Designing a nanobody against a bacterial YCII-related domain-containing protein

Target sequence: MPVYVITYEHPNEAGWHEHLGPHIDWLRAQLSDGSLLASGPLTDASQKEALLIINAPDRTVLDTLIRKDPYATEGLIENMVVREWDPIFGAFNEHSSMPG

Starting nanobody: QVQLVESGGGSVQAGGSLRLSCAASGYNFRIFYAGWFRQAPGKEREGVAALDSSYGSTYYADSVKGRFTVSLDNAKNTVYLQMNSLKPEDTALYYCAAYIIILPPGGQNTIDLYWGQGTQVTVSA

All structures and binding outcomes described here are computed, not measured.

1. What happens when the binder's CDR2 loop takes two substitutions, tyrosine 55 to histidine and tyrosine 59 to arginine? Prediction: Computed binding goes down sharply. Tyr55 lay against target His10, Pro41 and Lys48 and hydrogen-bonded to the Glu49 backbone, while Tyr59 met target His17. The variant has no reliable placement, so the starting sequence remains the working design.

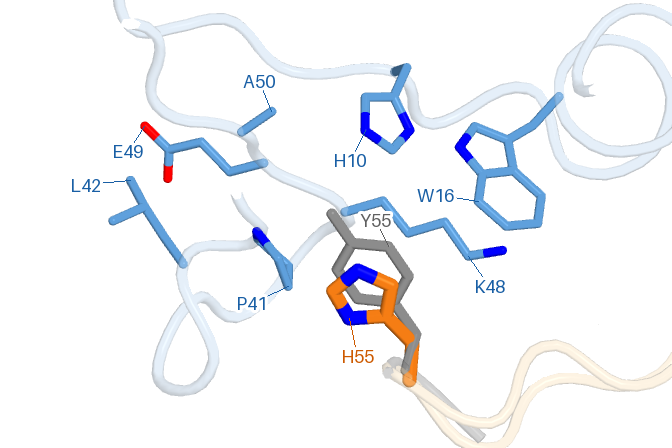
Tyrosine 55 to histidine is overlaid on the earlier pose, with the old side chain gray, the new one orange and target residues, including His10, Pro41 and Lys48, blue. Throughout, dashed lines are the polar contacts of just the one model drawn; the text counts only contacts that most of the models share.

2. How do aspartate 52 to tyrosine and serine 57 to leucine, both in CDR2, fare? Prediction: The pair is predicted to be very harmful. Asp52 formed a salt bridge with target Lys48, and Ser57 hydrogen-bonded to target Glu13 and Lys48. Bulkier, less polar replacements probably suit this charged patch badly, though their contacts are uncertain.

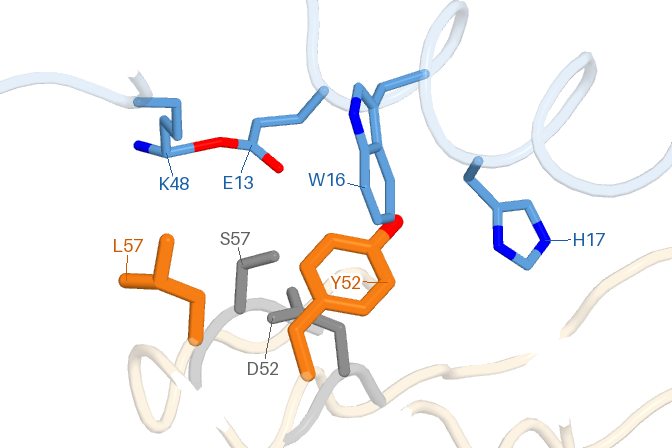
Aspartate 52 to tyrosine and serine 57 to leucine appear with target Glu13, Trp16, His17 and Lys48.

3. In CDR3, what comes of tyrosine 99 to valine with isoleucine 111 to glutamine? Prediction: This variant is a poorer predicted binder. Tyr99 covered target Gly21 and Ile24, whereas Val99 meets Leu20 and Ile24. Ile111 rested on target Ile24 and Arg28, which Gln111 only grazes. The binder shifts, perhaps because it offers this helix less nonpolar surface.

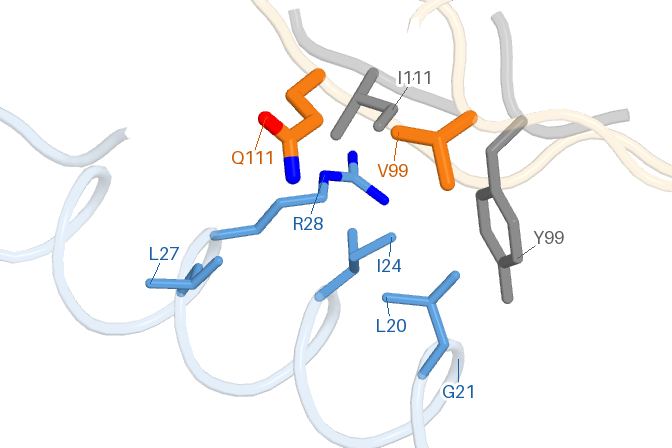
Tyrosine 99 to valine and isoleucine 111 to glutamine appear with target Leu20, Gly21, Ile24 and Arg28.

4. What does isoleucine 111 to tryptophan do alone? Prediction: It is expected to reduce affinity greatly. No dependable complex emerges, suggesting that the large ring does not fit where isoleucine met target Ile24 and Arg28.

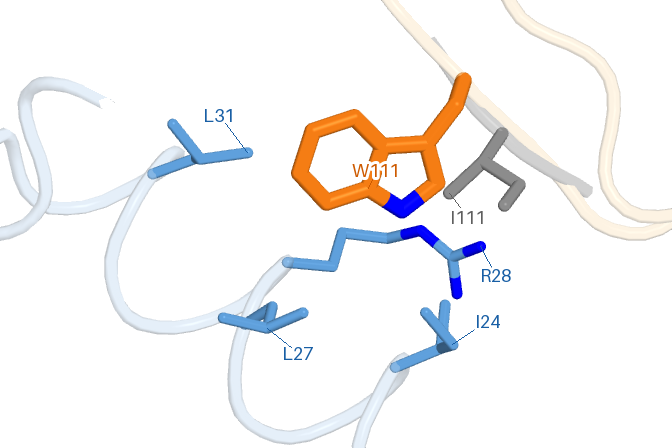
Isoleucine 111 to tryptophan is shown with target Ile24, Leu27, Arg28 and Leu31.

5. What about alanine 50 to serine and serine 57 to asparagine in CDR2? Prediction: The variant is predicted to bind far more weakly. The binder's Ala50 only brushed target His17, while Ser57 hydrogen-bonded to target Glu13 and Lys48. Asparagine may have the wrong reach for those bonds, but the new arrangement is unresolved and either substitution could be responsible.

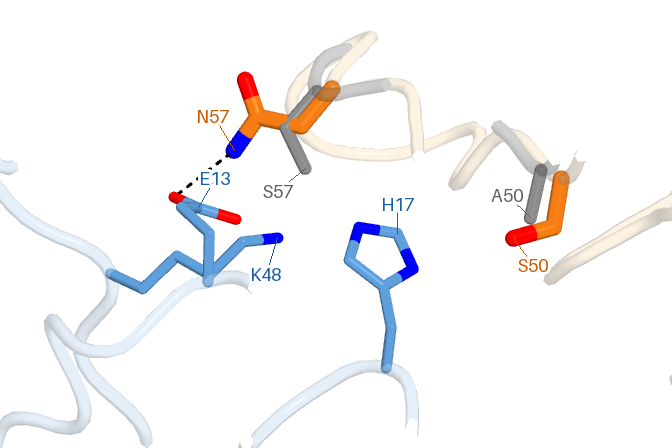
Serine 57 to asparagine and alanine 50 to serine appear with target Glu13, His17 and Lys48.

6. How does the binder respond to tyrosine 55 to tryptophan with tyrosine 59 to glutamine? Prediction: Computed binding goes up. Trp55 gives up the hydrogen bond to the target's Glu49 backbone but keeps His10, Pro41 and Lys48 and adds Trp16. Gln59 retains target His17 and adds Ala14. Broader contact may outweigh the lost bond, and both substitutions enter the working design.

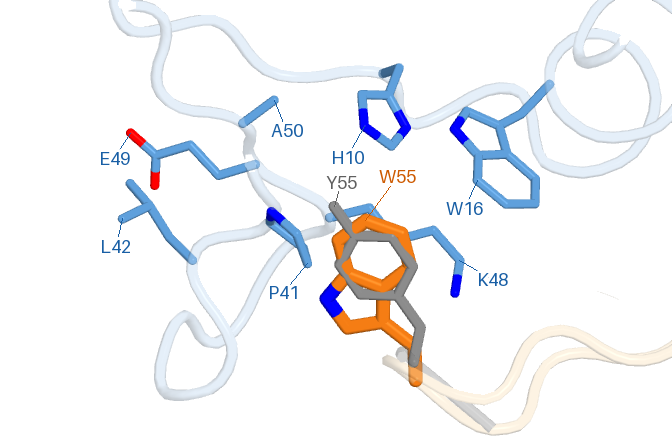
Tyrosine 55 to tryptophan is shown with target His10, Trp16, Pro41, Lys48 and Glu49.

7. What follows from alanine 50 to leucine in CDR2 and tyrosine 99 to arginine in CDR3? Prediction: The result is a much poorer predicted binder, with no trustworthy pose. Leucine may crowd target His17, which alanine scarcely reached, and arginine brings charge to a position that faced the nonpolar target residues Gly21 and Ile24.

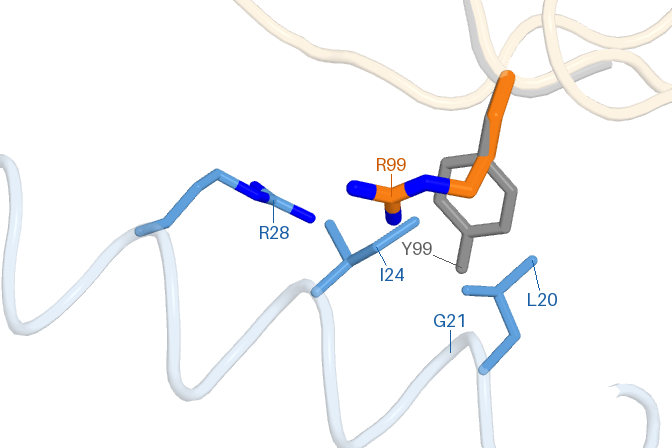
Tyrosine 99 to arginine is overlaid on the earlier pose beside target Gly21, Ile24 and Arg28.

8. What is the effect of serine 54 to valine in CDR2? Prediction: It is expected to enhance affinity. Both side chains touch target Pro41, but valine's methyl groups plausibly suit the proline's hydrocarbon ring better than a hydroxyl does. Val54 joins the working design.

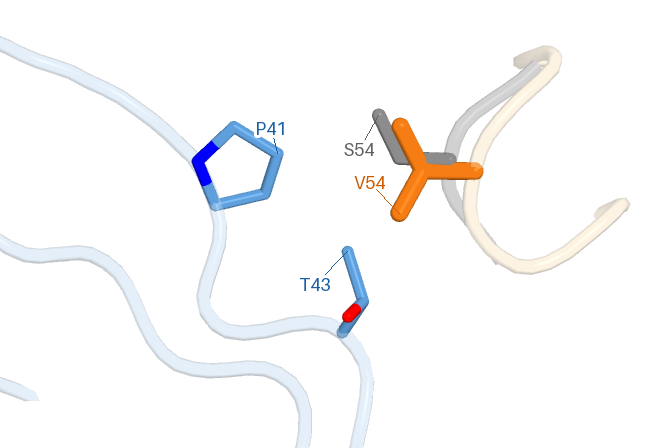
Serine 54 to valine is shown with target Pro41 and Thr43.

9. What if tryptophan 55 to tyrosine accompanies isoleucine 111 to leucine? Prediction: Computed binding falls steeply. Tyr55 hydrogen-bonds to the target backbone at Leu42 and Glu49 but loses His10 and Trp16. Leu111 keeps target Ile24 but loses both the packing and the backbone hydrogen bond with Arg28. The new bonds apparently cannot make up for these losses.

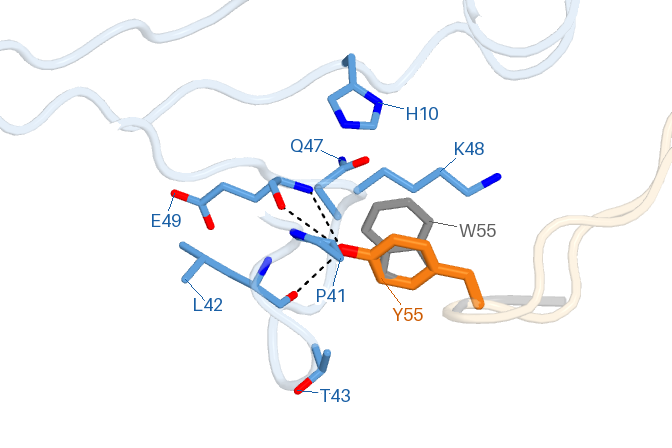
Tryptophan 55 to tyrosine is shown with target His10, Pro41, Leu42 and Glu49.

10. How do tyrosine 33 to glutamate in CDR1 and aspartate 52 to lysine in CDR2 perform? Prediction: Together they are predicted to be very harmful. Tyr33 spanned target Trp16, His17 and Leu20, hydrogen-bonding to His17, and Asp52 touched target Trp16. The variant cannot be placed reliably, possibly because of the lost ring, the reversed charge or both.

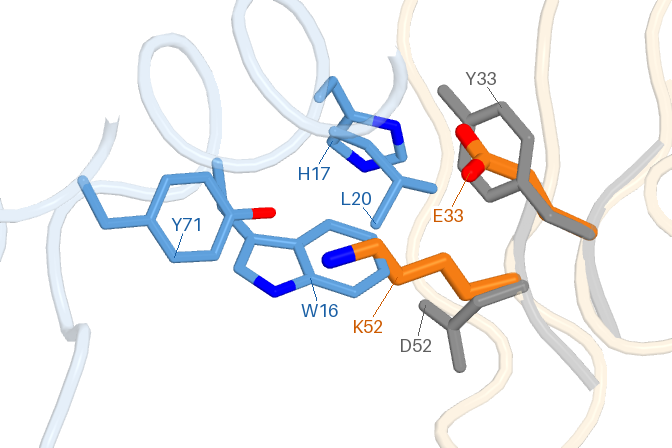
Tyrosine 33 to glutamate and aspartate 52 to lysine are overlaid on the earlier pose beside target Trp16, His17 and Leu20.

11. What results from serine 57 to glycine with tyrosine 99 to asparagine? Prediction: This variant is predicted to bind much more weakly. Glycine has no hydroxyl to continue Ser57's hydrogen bonds to target Glu13 and His17. Asn99 keeps target Ile24 but not Gly21, and the binder's Ile111 stops leaning on target Arg28.

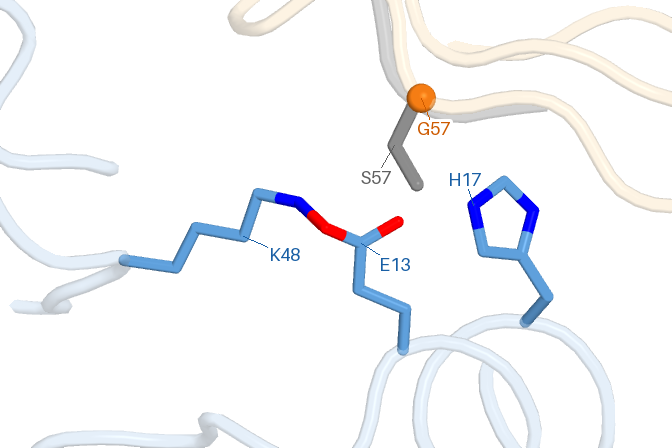
Serine 57 to glycine is shown with target Glu13, His17 and Lys48.

12. What about glutamine 59 to methionine in CDR2 and asparagine 109 to serine in CDR3? Prediction: The pair is predicted to be helpful. Met59 keeps target His17 but leaves Ala14, and Ser109 skims target Leu31, whereas Asn109 had no consistent partner. The binder's Ile111 loses its backbone hydrogen bond to target Arg28. These contacts do not explain the gain, but both substitutions are carried forward.

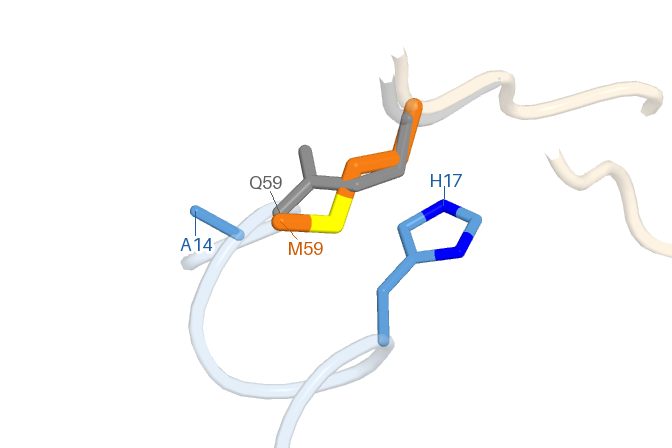
Glutamine 59 to methionine is shown with target Ala14 and His17.

13. What does tyrosine 99 to glycine do by itself? Prediction: Computed binding goes down markedly. Contact with target Gly21 and Ile24 disappears. Despite some new contacts elsewhere, the binder's Phe32 and Trp55 both leave target Trp16, so the tyrosine may also help seat the other loops.

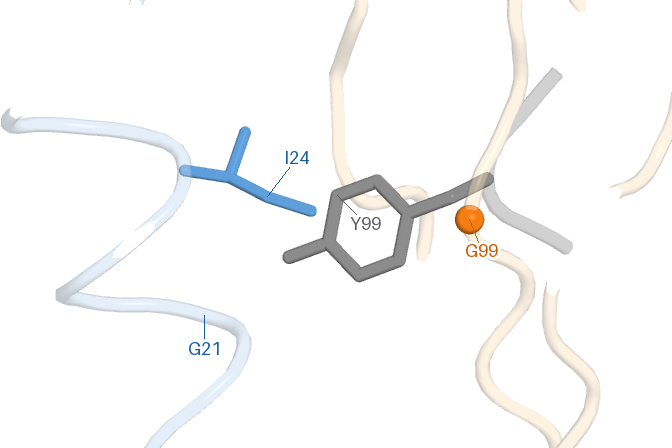
Tyrosine 99 to glycine is shown with target Gly21 and Ile24.

14. How does tryptophan 55 to serine fare alongside tyrosine 99 to phenylalanine? Prediction: The combination is expected to reduce affinity greatly, and it yields no convincing complex. Serine is probably too small to span target His10, Trp16, Pro41 and Lys48. Phenylalanine keeps a ring for target Gly21 and Ile24, but its own effect is unknown.

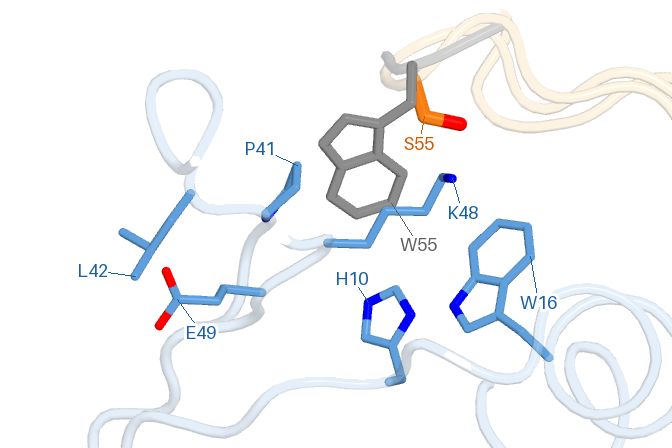
Tryptophan 55 to serine is overlaid on the earlier pose beside target His10, Trp16, Pro41 and Lys48.

15. What happens with tryptophan 55 to glutamate and methionine 59 to glutamine? Prediction: The variant is a far poorer predicted binder, and its placement is uncertain. Gln59 was tolerated beside target His17 earlier, so suspicion falls on glutamate, which offers no aromatic face to target Trp16 and Pro41.

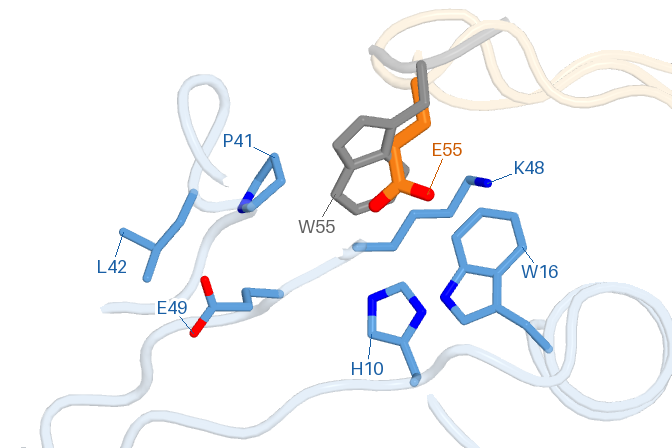
Tryptophan 55 to glutamate is overlaid on the earlier pose beside target Trp16, Pro41 and Lys48.

16. What comes of serine 57 to aspartate with isoleucine 111 to methionine? Prediction: The variant is predicted to bind more weakly. Asp57 gains a salt bridge with target Lys48 but loses serine's hydrogen bonds to Glu13 and His17, and its negative charge probably repels nearby Glu13. Met111 holds target Ile24 but not Arg28.

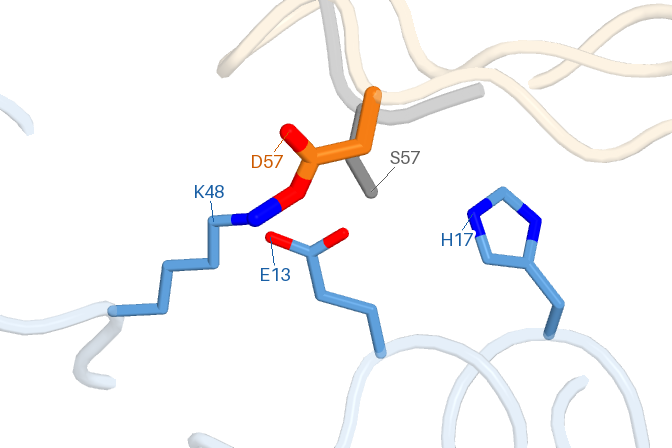
Serine 57 to aspartate is shown with target Glu13, His17 and Lys48.

17. What is the effect of aspartate 52 to asparagine alone? Prediction: It is predicted to be very harmful, leaving no reliable pose. Asp52's contact with target Trp16 does not explain this, since asparagine is similar in size. Charge may matter, although the salt bridge to target Lys48 is absent from the working design.

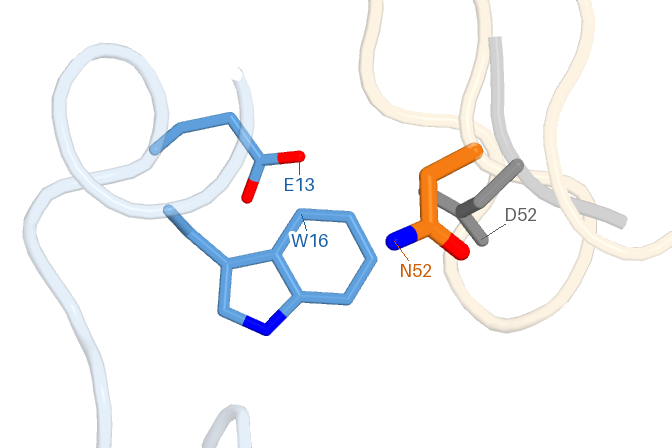
Aspartate 52 to asparagine is shown with target Glu13 and Trp16.

18. What if tryptophan 55 to tyrosine is paired with CDR3's threonine 110 to serine? Prediction: Computed binding drops substantially. Tyr55 again trades target His10 and Trp16 for hydrogen bonds to the Leu42 and Glu49 backbone. Neither residue at binder position 110 steadily touches the target, making the lost tryptophan the likelier cause, though contacts elsewhere also rearrange.

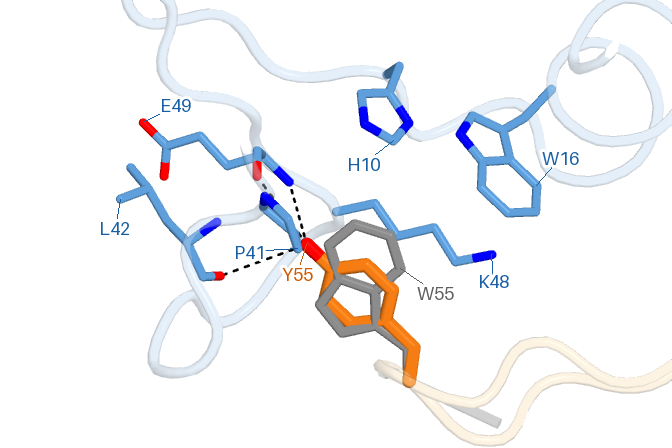
Tryptophan 55 to tyrosine is shown with target His10, Trp16, Leu42 and Glu49.

19. What does threonine 58 to aspartate do in CDR2? Prediction: It is predicted to be harmless, with binding about the same. Either side chain only grazes target His17, which may explain the indifference. The working design keeps Thr58.

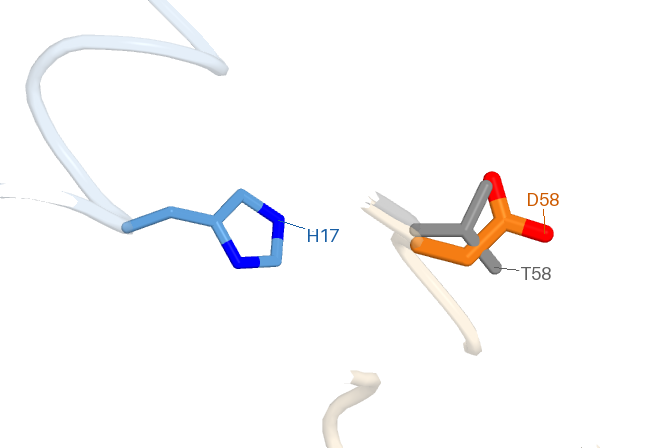
Threonine 58 to aspartate is shown with target His17.

The best design overall is variant 12, a far better predicted binder than the start. It carries serine 54 to valine, tyrosine 55 to tryptophan, tyrosine 59 to methionine and asparagine 109 to serine.

Final nanobody: QVQLVESGGGSVQAGGSLRLSCAASGYNFRIFYAGWFRQAPGKEREGVAALDSVWGSTMYADSVKGRFTVSLDNAKNTVYLQMNSLKPEDTALYYCAAYIIILPPGGQSTIDLYWGQGTQVTVSA

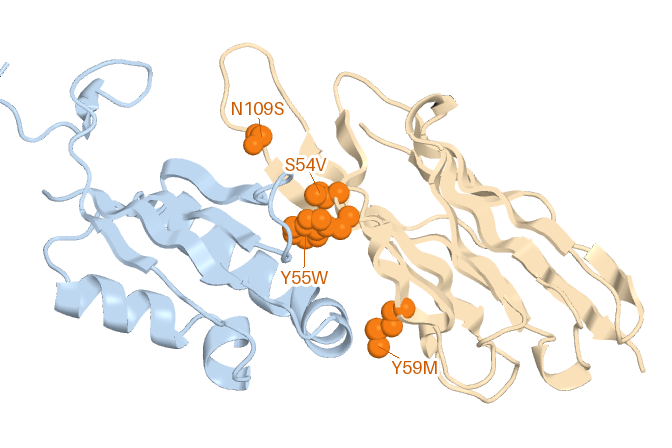
The whole final complex shows the target in pale blue and the binder in pale orange, with side chains that differ from the start as orange spheres.

Against this target, the predictions favor a CDR2 with a broad aromatic side chain, tryptophan, at position 55 over target His10, Trp16, Pro41 and Lys48, and a small nonpolar one at 54 against Pro41. They also favor aspartate at binder position 52, serine at 57 to hydrogen-bond with target Glu13 and His17, and Met59 beside His17, though its predicted gain is shared with Ser109.

Along the target's helical surface, the favored binder sets aromatic Phe32 and Tyr33 against Trp16 and Leu20, Tyr99 against Gly21 and Ile24, and branched Ile111 against Ile24 and Arg28. Its Asp112 forms a salt bridge with target Arg28 and its Gln108 meets target Leu31, though neither was varied. The clearest predicted changes to avoid are neutralizing Asp52, removing the Tyr99 side chain and enlarging Ile111 to tryptophan. Paired substitutions also argue against a smaller residue at binder position 55 and a negative charge beside target Glu13.